Design review of a minibinder against a lupin pectinesterase inhibitor domain

The target was a protein from Lupinus containing a pectinesterase inhibitor domain.

Target sequence: MFFISILVYPSFTLNNKLVDDVCAKTSDYSFCIKSLYSDSRTATADRVVLAYVALDLAYLDATNTSEYIEKLIGQTTSPGDRANLEDCAADYEKAESKLAIAHNDLDSETYNALADYASNASLAVEHCQGIIKGTYPKLHSRNHDFKGLCEIFIVVSKLFI

Its site was mostly helical, running from R41 through V49, Y52 and Y59 to E67, and from E93 through A100 and H103 to D107, with D46, E109 and Y111 in loops. It mixed aromatic and small nonpolar side chains with many acidic ones.

The starting binder had 90 residues and met the site with its first two helices and the loop after the second.

Starting sequence: MSEFVEELIREAEEIQRYLFSEYQPVAESGNDDLGKLIRKAMRLANKLLFKLWQYRRGRGSFTEEELRELFRELVELFREFLEALEEDED

Modelled complex:
Amino acid sequence: MFFISILVYPSFTLNNKLVDDVCAKTSDYSFCIKSLYSDSRTATADRVVLAYVALDLAYLDATNTSEYIEKLIGQTTSPGDRANLEDCAADYEKAESKLAIAHNDLDSETYNALADYASNASLAVEHCQGIIKGTYPKLHSRNHDFKGLCEIFIVVSKLFI
Amino acid sequence: MSEFVEELIREAEEIQRYLFSEYQPVAESGNDDLGKLIRKAMRLANKLLFKLWQYRRGRGSFTEEELRELFRELVELFREFLEALEEDED
């Protein structure tokens, strides 16, 4: 009785088994859960809706970080730091472009290249991560989170193959 | 310019939220025509919002008129869904 009540309560609070299955395949289950459930569509998402949620989260995160990089560029007086930050801005532009192509493919019900586009977006940001090393800890943290969001979308995209 | 895009984003997001609040109930109803209609509306809302985000960033090759046309299509589809939903609930 006591044991049954505990099991029912945790199961009662879980909303979407698909999300559990997806997040179990990512390198950071807790981050995946927190990220996906930040979008109100997730609770009732099938695989198509969940693909849009994951992609939208990654794209919007990329655009927010691009704006943050622009702010850093505007604040720096070091030509070397400016050049590195401009390279990171170009990396995020590439990432945004790849995710936009993925979104067009979702719209066209074309699924075979989604994981590749997200992987390429993640690699672009990895290039920025190598450039800044430890100089900009908030940007370093944002880059890490973006790669995590790309991983979530990659896992979701494989549901279609 | 920015005001146009932000207004359309706000309105499209409201439509999107409403559609997702009805997504599971419609699926459980077993009404195939209603299900096709909500899925079509959801896809158009997602498509429009993403194009609006790109436009706001200065990306994509969309014109203001193209975005407004997509929004009109979304509003028409949403109205059709609401009418079909009301008749099914009666």

All structures and outcomes here were computed, and none was tested experimentally. Each candidate was made from, and compared with, the best design so far, called the template. Mutations always refer to the binder.

The first candidate combined F20W in helix 1 with F50L and R57P in helix 2, and together they seemed highly unfavorable to predicted binding. Binder F20 had rested on target R41 and V49, F50 on target Y59, A100 and H103, and R57 had paired with target E96. No reliable pose emerged. Proline may have disrupted the helix, but the three effects could not be separated.

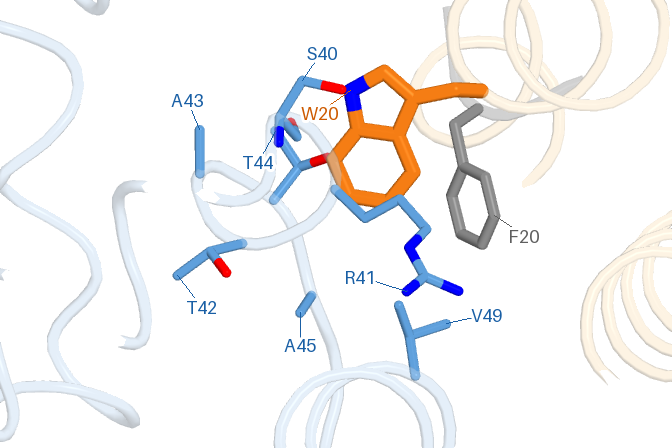
F20W near target R41 and V49, with the old side chain gray, the new one orange and target residues blue. The close-ups each come from a single predicted structure, whose polar contacts are dashed; some don't hold up in repeat predictions, and the text doesn't count them.

The binder with W53I, in helix 2, was expected to bind less avidly than the template. The tryptophan had lain against target D56, Y59 and L60, whereas isoleucine made no lasting contact. A short, branched side chain probably could not cover the surface spanned by the broad indole ring.

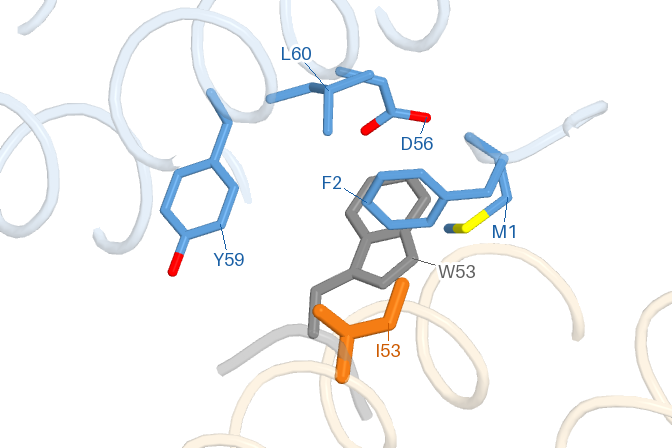
W53I with target D56, Y59 and L60.

Put simply, Q16N and Y23H in helix 1, with R57Y in helix 2, made the modelled binder stick much less tightly. The changes affected a contact with target R41, a hydrogen bond to target D46 and the salt bridge to target E96, respectively. Without a dependable pose, no single mutation could be blamed.

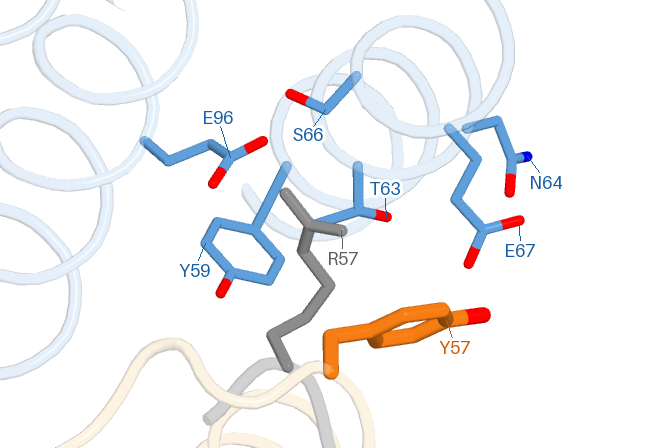
R57Y with target T63, E67 and E96.

N46F, in helix 2, appeared highly favorable to predicted binding. The asparagine had hydrogen-bonded to target R41 and touched target Y52, and phenylalanine packed against both. Binder Q16 gained a hydrogen bond to R41, while binder R43 lost its salt bridge to target E109. A flat ring probably suited the space between arginine and tyrosine, both of which offer broad faces for packing. This candidate became the template.

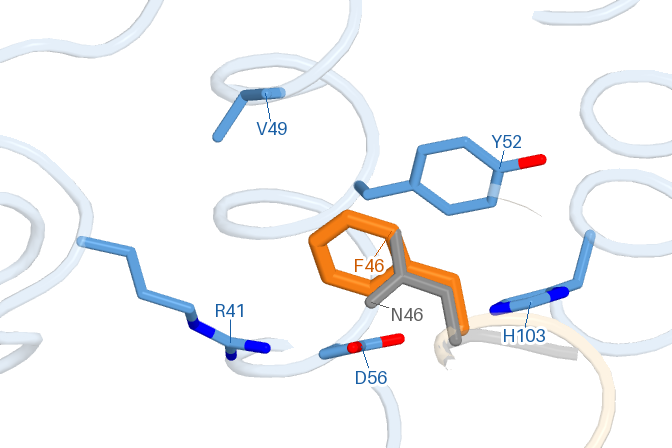
N46F with target R41, V49 and Y52.

With Q16R and Y23R in helix 1 and Q54N in helix 2, the binder was expected to bind far less avidly. Binder Q16 and Y23 had hydrogen-bonded to target R41 and D46, while Q54 only grazed target Y59 and A100. The model found no convincing pose. Placing an arginine beside target R41 may have caused repulsion, though this was not tested alone.

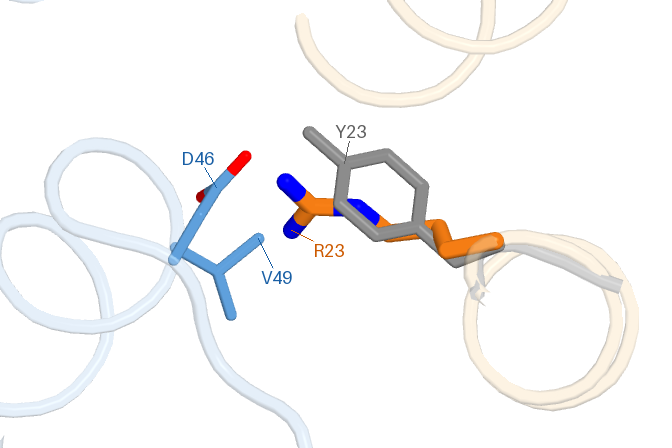
Y23R, laid onto the template's pose, with target D46 and V49.

Q16M in helix 1, with R43P and F50H in helix 2, made the binder stick much less tightly in the prediction. Binder Q16 had bonded to target R41, R43 to target Y111 and the L106 backbone, and F50 had covered the target patch around A100. The pose became uncertain. Lost hydrogen bonds, a proline within a helix and a more polar ring were all plausible causes.

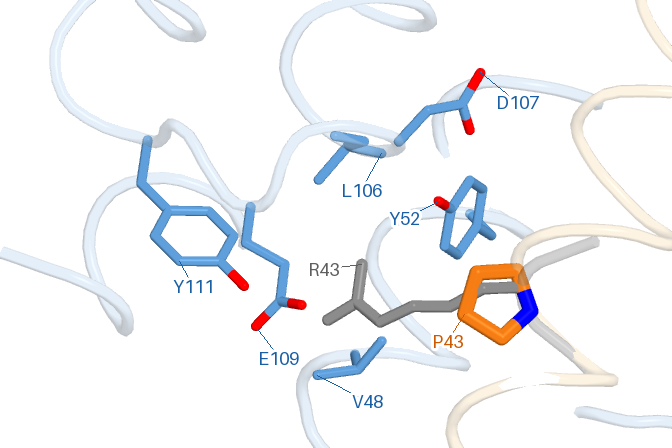
R43P, laid onto the template's pose, with target L106, E109 and Y111.

R59K, in the loop after helix 2, seemed inconsequential for predicted binding. Lysine gave up arginine's packing against target E93 but preserved the salt bridge, suggesting that either positive side chain served here. The template kept its arginine.

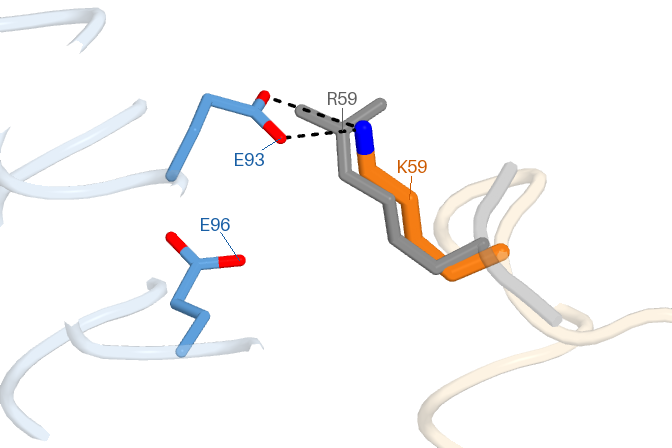
R59K with target E93 and E96.

The binder with Q24R, in helix 1, was expected to bind about as avidly as the template. Glutamine had only brushed target T44, while arginine packed against it and hydrogen-bonded to the backbone of target A43. These added contacts brought no evident benefit, and the mutation was not kept.

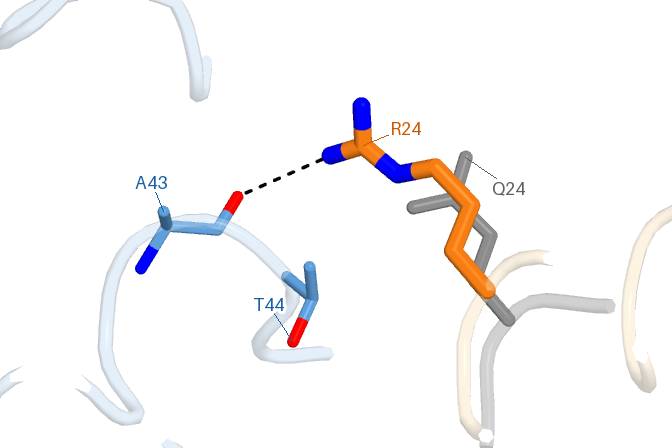
Q24R with target A43 and T44.

In plain terms, F46Q in helix 2 made the modelled binder stick far less tightly. Glutamine still touched target Y52 but lost the ring's packing on target R41. The hydrogen bonds from binder Q16 to target R41 and from binder R43 to target Y111 also disappeared. Both amides had now fared much worse than phenylalanine, which pointed to a preference for a large nonpolar face.

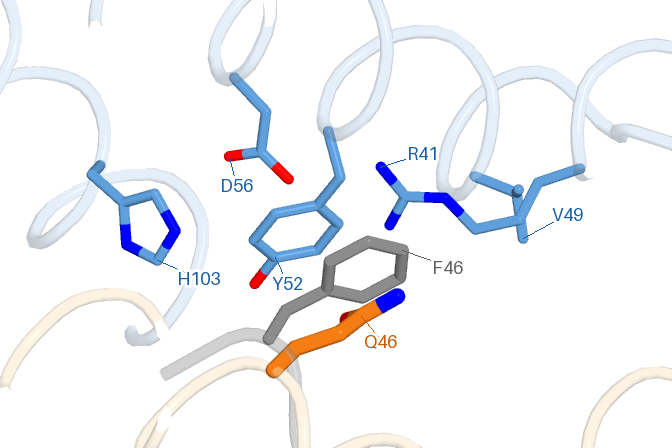
F46Q with target R41 and Y52.

R57Y, in helix 2 and this time alone, appeared highly unfavorable to predicted binding. Tyrosine still touched target T63, reached target E67 and hydrogen-bonded to target N64, but the salt bridge to target E96 was gone. Binder R59 also let go of target E93, and binder W53 of target Y59. Fresh neutral contacts apparently could not replace a positive charge among these glutamates.

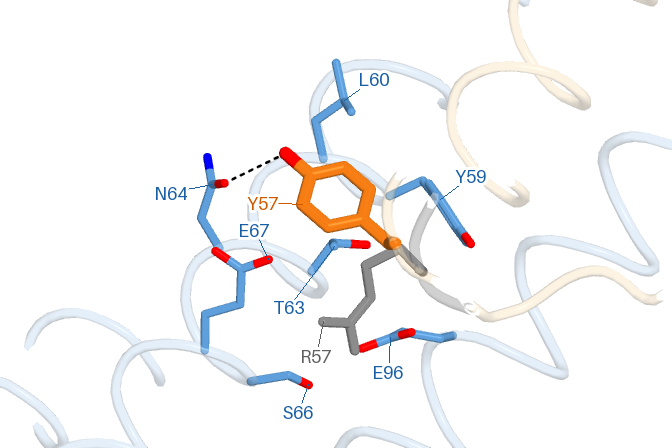
R57Y with target T63, N64, E67 and E96.

The binder with P25A in helix 1 and M42I and Q54R in helix 2 was expected to bind more avidly than the template. Position 25 had no steady target contact before or after, and I42 just reached target V49. Where glutamine had grazed target Y59 and A100, the longer R54 packed against them. Binder R43 gained packing on target Y52 but lost its bond to target Y111. Fuller coverage by arginine may have helped, as may replacing a helical proline, but neither was isolated. All three mutations entered the template.

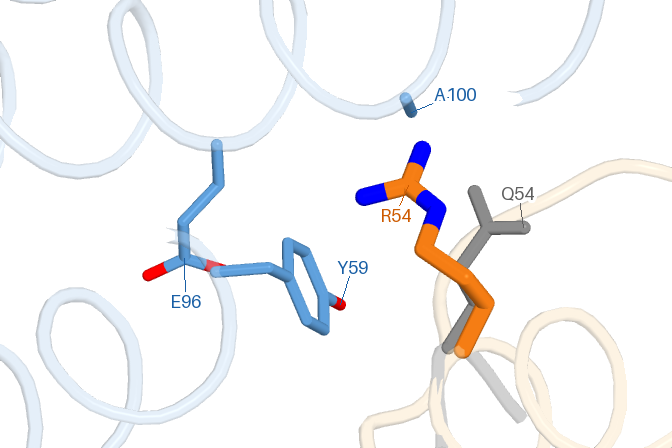
Q54R with target Y59, E96 and A100.

Put simply, R43K in helix 2 left the modelled binder sticking much as before. Arginine had packed on target Y52 and E109 and hydrogen-bonded to the backbone of target L106. Lysine retained Y52 and traded the backbone bond for a salt bridge to E109, apparently an even exchange. The template was unchanged.

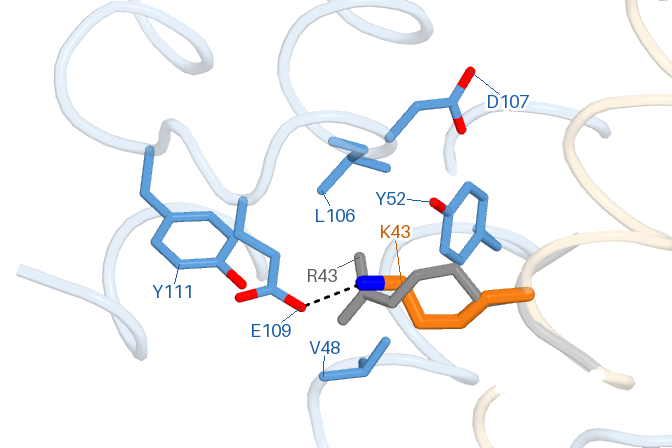
R43K with target Y52, L106 and E109.

F50V, in helix 2, seemed highly unfavorable to predicted binding. Phenylalanine had spanned target Y59, A100 and H103, and with valine no credible pose remained. Nonpolar character alone was evidently insufficient, probably because valine was too small to bridge the two target helices.

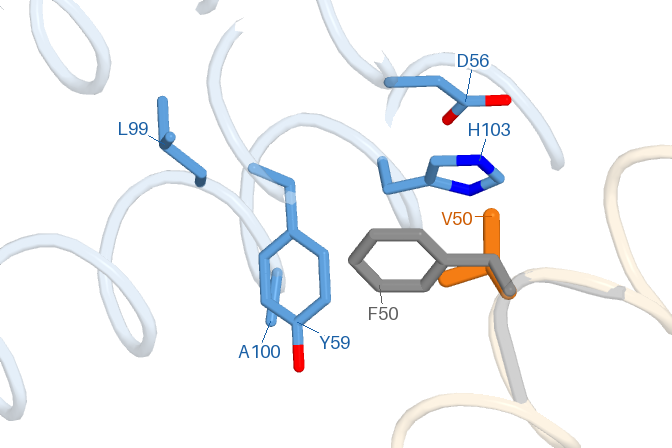
F50V, laid onto the template's pose, with target Y59, A100 and H103.

With V5A, early in helix 1, the binder was expected to bind as avidly as the template. Neither side chain made steady contact with the target, consistent with a position outside the interface. The change was not carried forward.

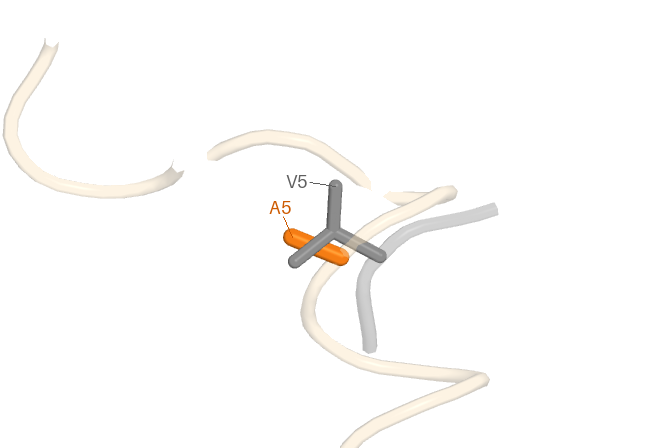
V5A, with no target residue close enough to be drawn.

F20Y in helix 1, with F46N and R57K in helix 2, made the binder stick far less tightly in the model. Binder Y20 preserved the packing on target R41 and V49, but N46 lost both and held only target Y52. Binder K57 paired with target E67 while losing target E96 and T63. Binder Q16 and R43 also lost hydrogen bonds. Earlier results made the missing ring at 46 the likeliest cause, although the other mutations may have contributed.

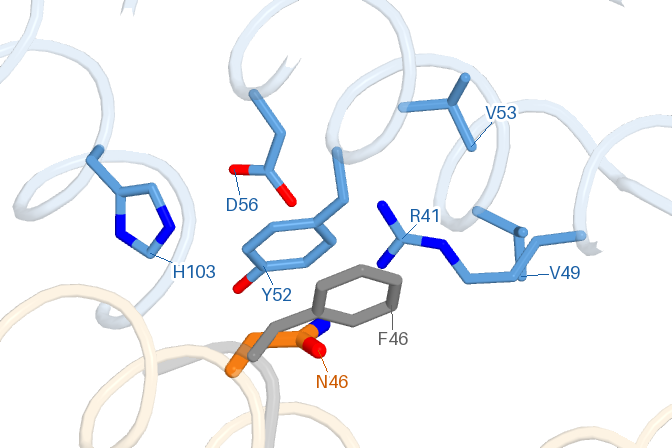
F46N with target R41, V49 and Y52.

K51R, in helix 2, appeared to make no real difference to predicted binding. Both side chains only skimmed target N104 and D107, so the swap preserved the charge and added no firm contact. The template kept lysine.

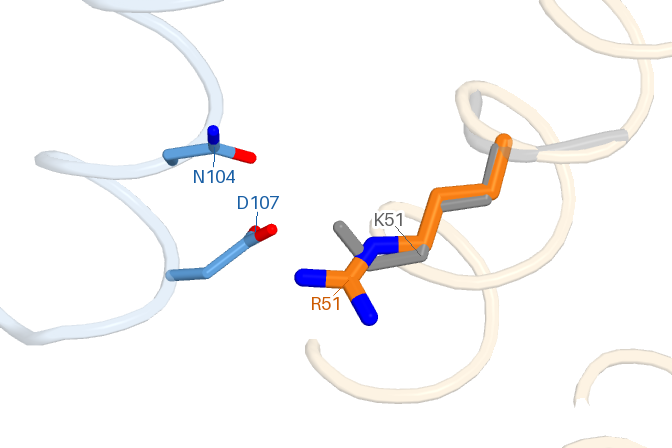
K51R with target N104 and D107.

The binder with Y23H in helix 1, R43K in helix 2 and D88V in helix 3 was expected to bind about as avidly as the template. Histidine lost the hydrogen bond to target D46 and only brushed target T44. Lysine again paired with target E109, also touching target Y52 and D107, while position 88 stayed clear of the target. The bond to D46 thus looked dispensable, at least in this combination, which was not adopted.

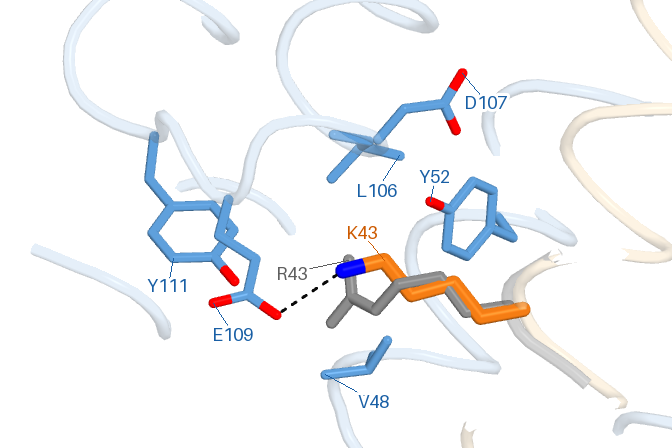
R43K with target Y52, D107 and E109.

Taken together, Q24Y in helix 1 and F46M and F50G in helix 2 made the modelled binder stick much less tightly. Binder Q24 had been peripheral, but the two phenylalanines had covered target R41, V49 and Y52, and target Y59, A100 and H103. No trustworthy pose was found. Removing the side chain at 50 was probably enough, given the valine result, so methionine at 46 could not be judged separately.

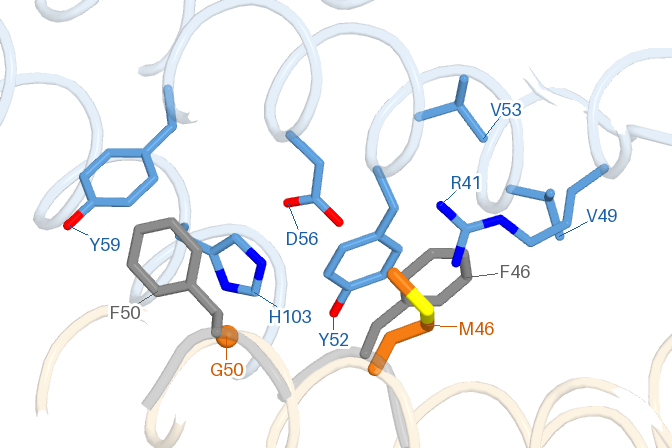
F46M and F50G, laid onto the template's pose, with target R41, Y52, Y59 and H103.

The best design overall carried P25A, M42I, N46F and Q54R. It was predicted to bind far better than the starting binder, with a confidently modelled interface.

Final sequence: MSEFVEELIREAEEIQRYLFSEYQAVAESGNDDLGKLIRKAIRLAFKLLFKLWRYRRGRGSFTEEELRELFRELVELFREFLEALEEDED

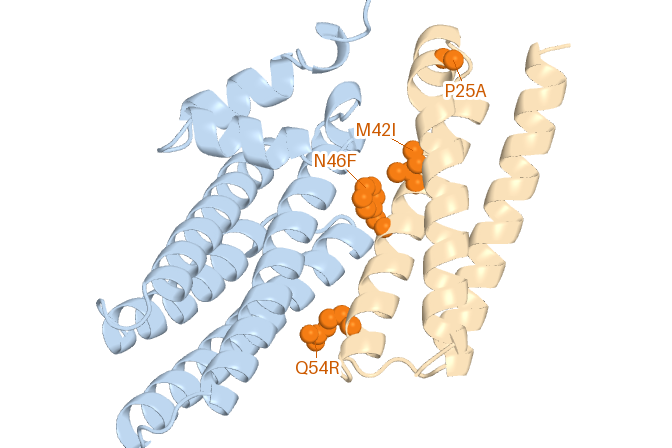
The whole final complex, with the target pale blue, the binder pale orange and side chains that differ from the start as orange spheres.

For this target, the predictions favored a row of aromatic side chains along binder helix 2: F46 against target R41, V49 and Y52, F50 across target Y59, A100 and H103, and W53 over target D56, Y59 and L60. Binder R54 extended that surface, though its benefit was seen only alongside P25A and M42I. In helix 1, Q16 and F20 also met target R41, but neither was varied alone.

The predictions also favored positive residues at the acidic ends of the site. Arginine was the best-supported choice at binder position 57, facing target E67 and E96, while either arginine or lysine served at 43 and 59, near target E109 and E93. Binder positions 5, 24 and 51 tolerated the changes tried singly. The changes to avoid were amides at 46, small side chains at 50, isoleucine at 53 and tyrosine at 57, along with prolines in helix 2, which appeared only in poorly performing combinations.